# Designing a nanobody against sirohydrochlorin cobaltochelatase

The surface this nanobody covers is mostly helix, mixing charged and hydrophobic side chains, with an adjoining loop that presents a glycine and an arginine. It belongs to sirohydrochlorin cobaltochelatase from Planctomycetaceae. All structures here are computed, and every change in binding is a prediction rather than a measurement.

Target sequence: MSVAVLLIAHGSRRNAANHDLVLLADEIRRIGRYAIIEVSYLELTEPTIDQGGRSCVAAGATEVLMMPYFLSAGVHVVEDLQKHRRQLTEEFPNTQFQLCPPLGLHPLMAEIVLARLEEGQQAAVE

Starting nanobody: QVQLQESGGGLVQAGGSLRLSCAASGSISRFNVMGWYRQAPGKQRELLASILGSLPPFYADSVKDRFTISRDNAKNTVYLQINSLKPEDTAVYYCNSYEISLPTPGPDYWGQGTQVTVSS

The predicted pose of the binder on its target:
């Protein structure tokens, strides 16, 4: 009941790229498995990861699942995400912050790629 | 569209059980969230349980150990087994289908509801 999702994108100077995370958050919220859904960005755009984490706690979360919306995460990105998790845990000792794996090499990624290929072929026909 | 028809409601004594059914017609894919909701008089509609793709079923904390959602793909039907019923469970129970769609959200489809009344 008090589990929040904190979606984390890298952040982009292009507002359209940042907006995709907001649209995804709205869809996940509509599915209704989680009552608290917040977006955040590692850099370049607000809200920051720390701002997003505080918003989750302010909304009543006792556990926050930090979900990186990345295809992959290098060593420095993982270290940065873990640093934010530790800082939020220290600031809110009664709240659990968990870092999820990035999207990366999930088995469903093959299906996503095939679907995008099909869309590309159909756009060329029109 | 999707058309949904609930059945299985009725009057039952406290401690009893019912199995609610939601028969779906039309196209249902792995991207459809199939859910059971209820609404008691004067209260907001609340999500009880849902199925999405191959994920484990979701249950609201209020019903987690007493209700079980399942589906039969051959019959295009979703079930809600509701056990250990209490007078507080008295409500109209609704089936819902929602197709995940981005960037533009898809519509919800709702059944007409089935009444569950739990007597003390």
């Amino acid at each position: 009941m008090s589990v929040a999702v904190l979606l984390i994108a890298h952040g982009s100077r292009r507002n359209a790229a940042n907006h995709d995370l907001v649209l995804l958050a709205d869809e996940i919220r509509r599915i209704g498995r989680y009552a608290i859904i917040e977006v955040s960005y590692l850099e370049l755009t607000e809200p920051t990861i720390d701002q997003g984490g505080r918003s989750c706690v302010a909304a009543g979360a006792t556990e926050v699942l930090m979900m990186p919306y990345f295809l992959s995460a290098g060593v420095h990105v993982v270290e940065d995400l873990q640093k934010h998790r530790r800082q939020l845990t220290e600031e809110f000792p009664n709240t659990q912050f968990q870092l999820c794996p990035p999207l990366g090499l999930h088995p469903l990624m093959a299906e996503i790629v095939l679907a995008r290929l099909e869309e590309g072929q159909q756009a060329a026909v029109e | 569209q999707v058309q949904l028809q609930e059945s299985g409601g009725g009057l039952v004594q406290a401690g009893g059980s019912l199995r609610l059914s939601c028969a779906a017609s039309g196209s249902i894919s792995r991207f459809n969230v199939m859910g059971w909701y209820r609404q008691a008089p004067g209260k907001q509609r609340e999500l009880l349980a849902s199925i999405l793709g191959s994920l484990p079923p979701f249950y609201a904390d209020s019903v987690k150990d007493r209700f079980t959602i399942s589906r039969d793909n051959a019959k295009n039907t979703v079930y809600l087994q509701i056990n250990s019923l209490k007078p507080e469970d008295t409500a109209v129970y609704y089936c819902n289908s929602y197709e995940i769609s981005l960037p533009t959200p898809g519509p919800d489809y709702w059944g007409q509801g089935t009444q569950v009344t739990v007597s003390s």

Residues are numbered sequentially along each chain, not by an antibody scheme. At the start, the binder's CDR3 lies along the target's helical L23, L24, E27, R30 and I31, while CDR2 meets target I31 and the loop residue R33. Each candidate is made from the running best and compared with it.

## 1. What does G106F do in CDR3?

Binder G106 hydrogen-bonds through its backbone to target R30. With phenylalanine there, the candidate ranks lower, and the starting design stays. The backbone bond survives and the ring finds no new partner, so its bulk may simply suit this part of the loop poorly.

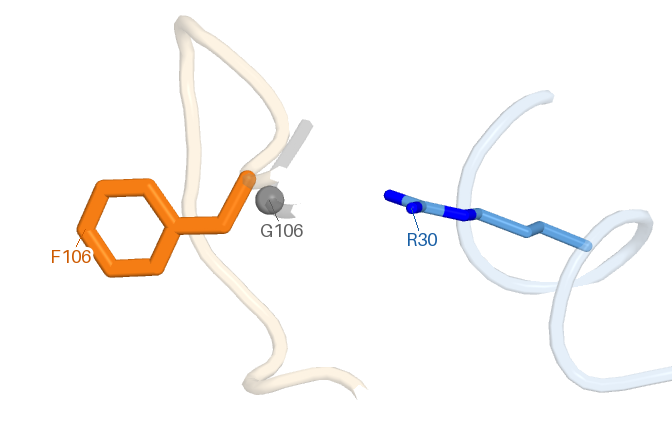
G106F beside target R30, with the old side chain gray, the new one orange and target residues blue. In every panel, a dashed line is a polar contact in that particular model; a bond that most other predictions lack is treated as absent in the text.

## 2. How does F58S fare in CDR2?

The ring of binder F58 rests against target R33. This candidate scores below the running best. Serine still touches R33, but probably cannot replace the broad face that an aromatic ring offers an arginine.

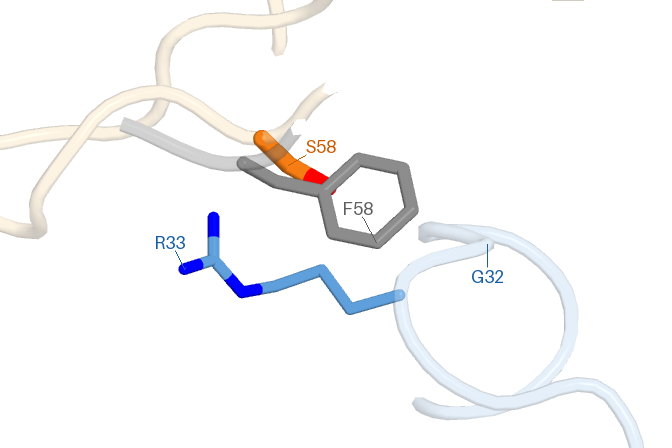
F58S with target G32 and R33.

## 3. What happens with S50E?

Binder S50, in CDR2, only grazes target R33. The glutamate version ranks far lower, and no reliable bound arrangement emerges. An acid near an arginine might seem a natural match, but a longer, charged side chain may be hard to accommodate here. Without a dependable structure, that remains a guess.

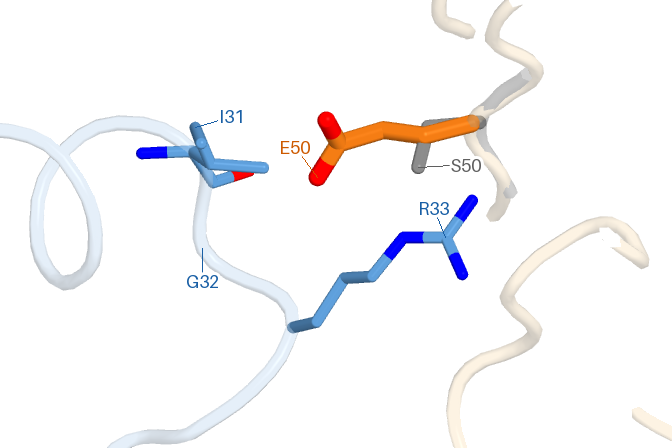
S50E laid onto the earlier design's pose, with target I31, G32 and R33.

## 4. What does G106S do in CDR3?

Binder G106 again offers only its backbone hydrogen bond to target R30. Serine scores above it, and G106S enters the running best. The bond is unchanged, so the contacts do not explain the gain. Perhaps a small side chain steadies the loop without the bulk of phenylalanine.

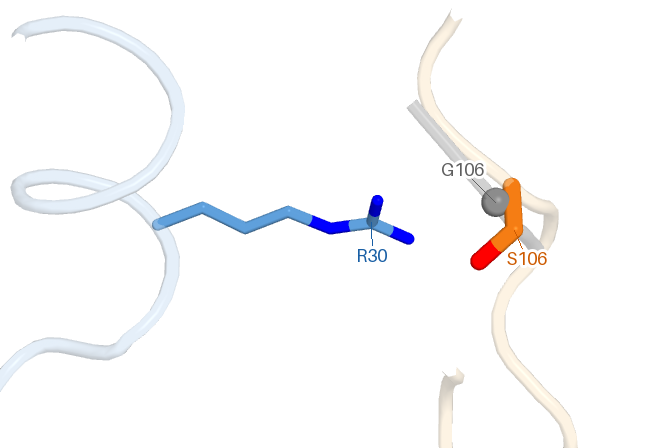
G106S beside target R30.

## 5. How does S50Q/F58D fare?

In the binder's CDR2, S50 skims target R33 and F58 lies against it. Together the edits rank lower and are dropped. Q50 hydrogen-bonds to the backbone of target I31, and D58 still touches R33. Elsewhere, binder L52 gains packing against I31, while binder L47 loses target G32 and binder Y98 loses its packing on I31. Removing the ring is a plausible cause, given F58S, but the two edits cannot be separated.

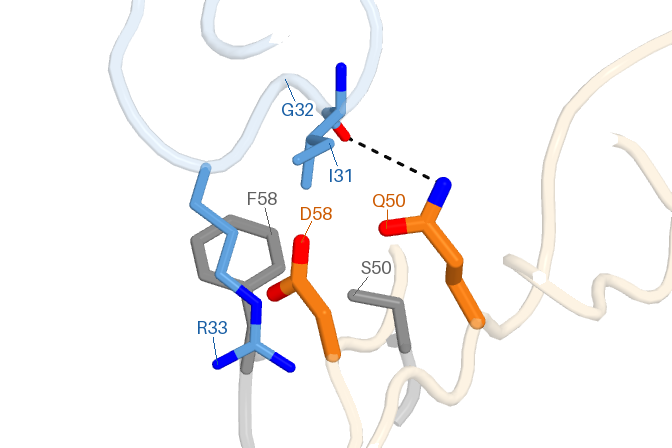
S50Q/F58D with target I31, G32 and R33.

## 6. What comes of L55F/Y98M?

Binder L55, in CDR2, leans on target R33. In the running best, binder Y98 of CDR3 packs against target R30 and I31 and hydrogen-bonds to their backbone. The candidate scores about the same and is not kept.

F55 makes no lasting contact, and M98 gives up the hydrogen bonds while lying against target E27, R30 and I31. Binder V33 gains contact with I31, and the backbones of binder E99 and S101 bond to R30 and E27, respectively. Gains and losses may cancel.

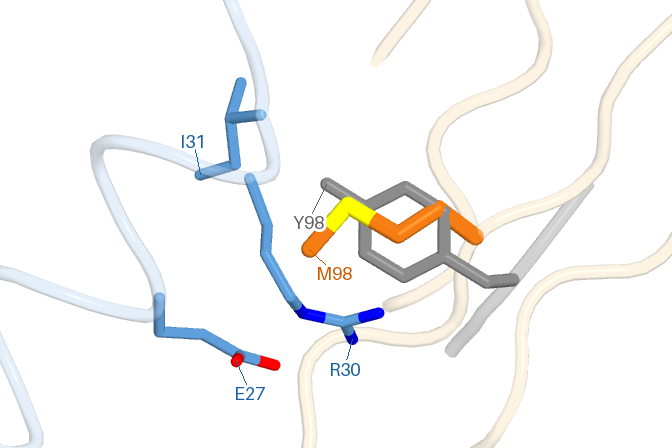
Y98M with target E27, R30 and I31.

## 7. What does P103V do?

Binder P103, in CDR3, just brushes target L23. Valine puts the candidate below the running best. It has no stable contact with the target, and the neighbouring binder L102 loses its hold on L23. Proline's rigid backbone probably helps position that leucine.

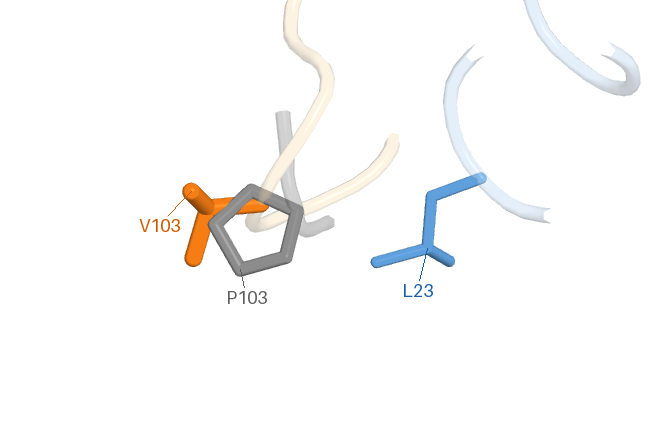
P103V near target L23.

## 8. How does Y98K fare?

Binder Y98 lies against target R30 and I31, hydrogen-bonding to their backbone. Lysine ranks level with it, so tyrosine stays. K98 still packs against R30, but loses the hydrogen bonds and brings like charges close together. Binder L55 also lets go of target R33. New contacts may compensate: binder V33 meets I31, binder S50 hydrogen-bonds to R33, and the backbone of binder E99 bonds to R30.

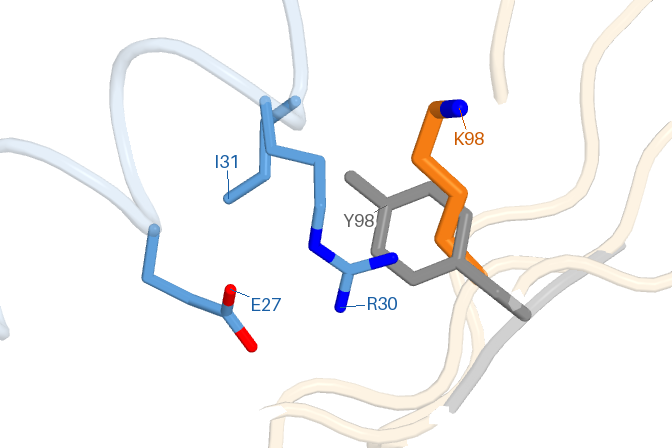
Y98K with target E27, R30 and I31.

## 9. What happens with S50N/Y98R?

Binder S50 has only a glancing contact with target R33, while binder Y98 packs and hydrogen-bonds at target R30 and I31. This pair ranks higher and joins G106S in the running best.

N50 hydrogen-bonds to the backbone of I31 and makes both backbone and side-chain bonds with R33. R98 forms a salt bridge with target E27, and packs against R30 and bonds to its backbone despite their like charges. Binder V33 gains contact with I31 and binder S101 a backbone bond to E27, while binder L55 loses R33. A compact, neutral amide seems to suit the target's loop, and arginine makes a bridge that lysine does not, but neither edit can be credited alone.

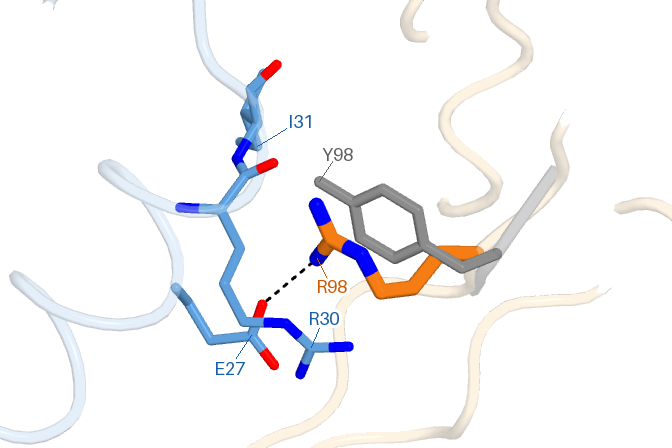
Y98R with target E27, R30 and I31.

## 10. What does I51P do in CDR2?

Binder I51 hardly reaches target R33. With proline, the candidate scores far below the running best, and the prediction settles on no trustworthy complex. In nanobodies this isoleucine usually points into the core, so replacing it may disturb the structure supporting its neighbour N50.

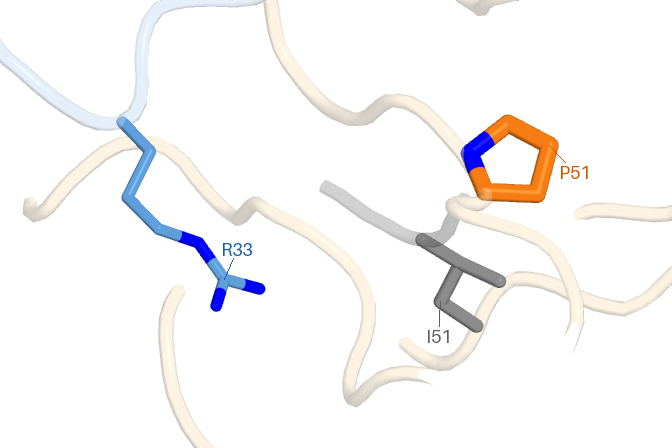
I51P laid out beside target R33.

## 11. How does V33L fare in CDR1?

Binder V33 sits against target I31. Leucine leaves the ranking essentially unchanged, and valine is retained. L33 touches the same residue, suggesting that either aliphatic side chain can serve this hydrophobic contact.

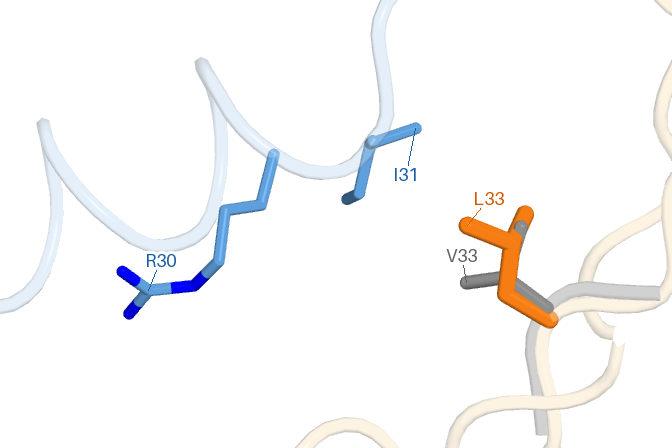
V33L with target R30 and I31.

## 12. What comes of G53R/S101T?

Binder G53, in CDR2, has no consistent target contact, while binder S101, in CDR3, hydrogen-bonds through its backbone to target E27. The combination ranks lower and is set aside. Neither new residue holds a contact, so the bond to E27 is gone. Threonine's branching may shift CDR3, or losing glycine may strain CDR2; either edit could be responsible.

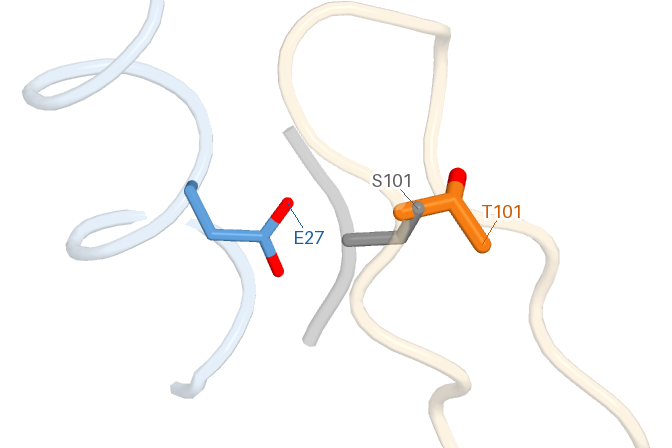
S101T near target E27.

## 13. What does F58Y do?

Binder F58 presents its ring to target R33. Tyrosine scores on a par with it and is not carried forward. Y58 keeps that packing and gains no hydrogen bond, which fits the idea that the ring is what matters here.

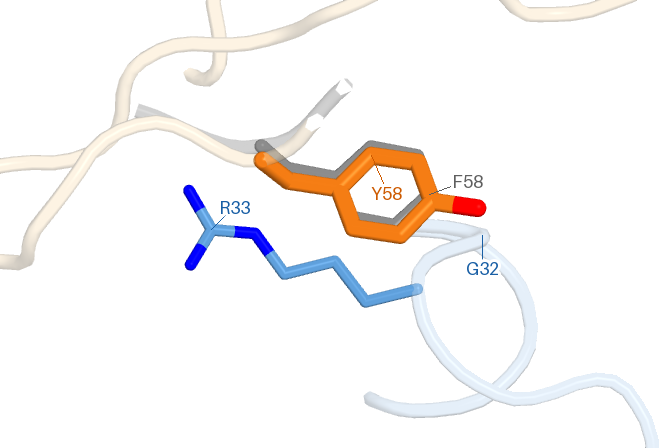
F58Y with target G32 and R33.

## 14. How does I100R fare in CDR3?

Binder I100 nestles against target I31. Arginine ranks far lower, leaving the running best in place. R100 loses I31 and only grazes target E27, and binder R98 loses its salt bridge to E27. The edit appears to sacrifice a hydrophobic contact while unsettling an existing charge pair.

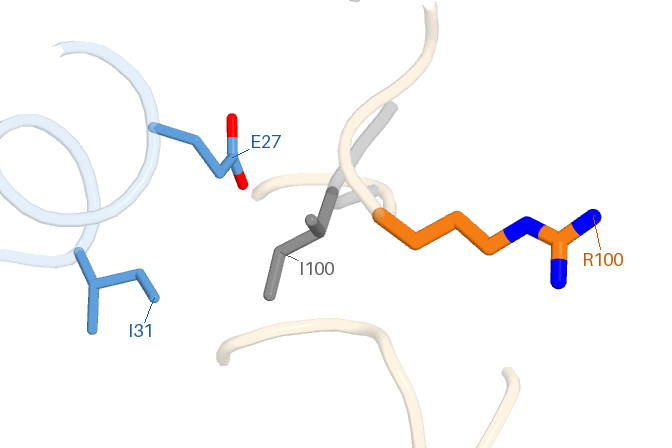
I100R with target E27 and I31.

## 15. What does I51D do in CDR2?

Binder I51 makes only marginal contact with target R33. The aspartate candidate scores far below the running best, with no dependable docking. As with proline, the likely trouble lies within the nanobody, where a charge would replace a probable core residue.

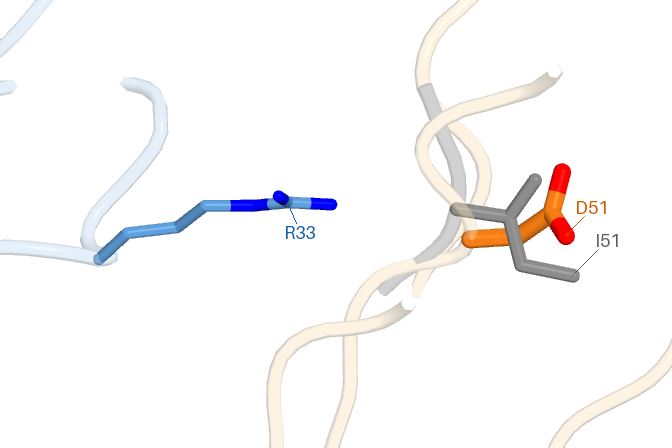
I51D laid onto the earlier design's pose, with target R33.

## Which design ranks highest overall?

The best design carries S50N/Y98R/G106S. It ranks higher than the start, and its interface is predicted with confidence.

Final nanobody: QVQLQESGGGLVQAGGSLRLSCAASGSISRFNVMGWYRQAPGKQRELLANILGSLPPFYADSVKDRFTISRDNAKNTVYLQINSLKPEDTAVYYCNSREISLPTPSPDYWGQGTQVTVSS

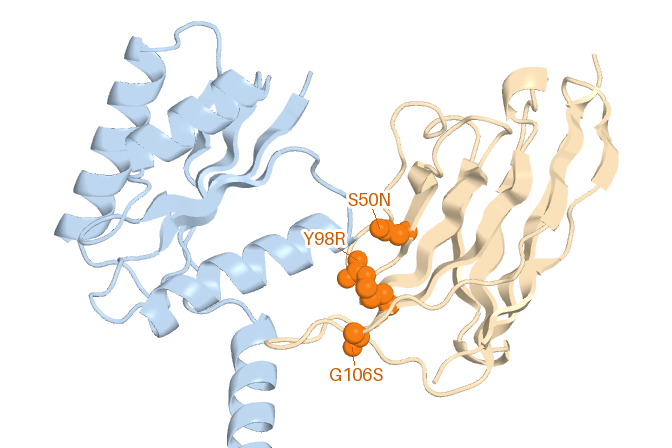
The whole final complex, with the target pale blue, the binder pale orange and the side chains that differ from the start as orange spheres.

## What does this target want from a binder?

Along the helix, the predictions favor hydrophobic side chains: binder I100 and valine or leucine at 33 against target I31, and binder L102 against target L23, L24 and E27, apparently supported by P103. Charge pairs accompany this packing, with binder R98 bridging to target E27, binder D108 to target R30, and the binder's own R30 to target E111. Backbone bonds from binder S101 and S106 complete the CDR3 contacts, and serine is preferred to glycine at 106.

At the target's loop, the predictions favor an aromatic ring at binder 58 against R33, and asparagine at 50, tested only together with R98. Binder P56 adds a backbone bond to R33, and framework L47 covers target G32.

They disfavor glutamate at binder 50, arginine at 100, phenylalanine at 106, valine at 103 and loss of the ring at 58. Proline and aspartate at 51 are strongly disfavored too, showing that a residue can matter greatly while scarcely meeting the target.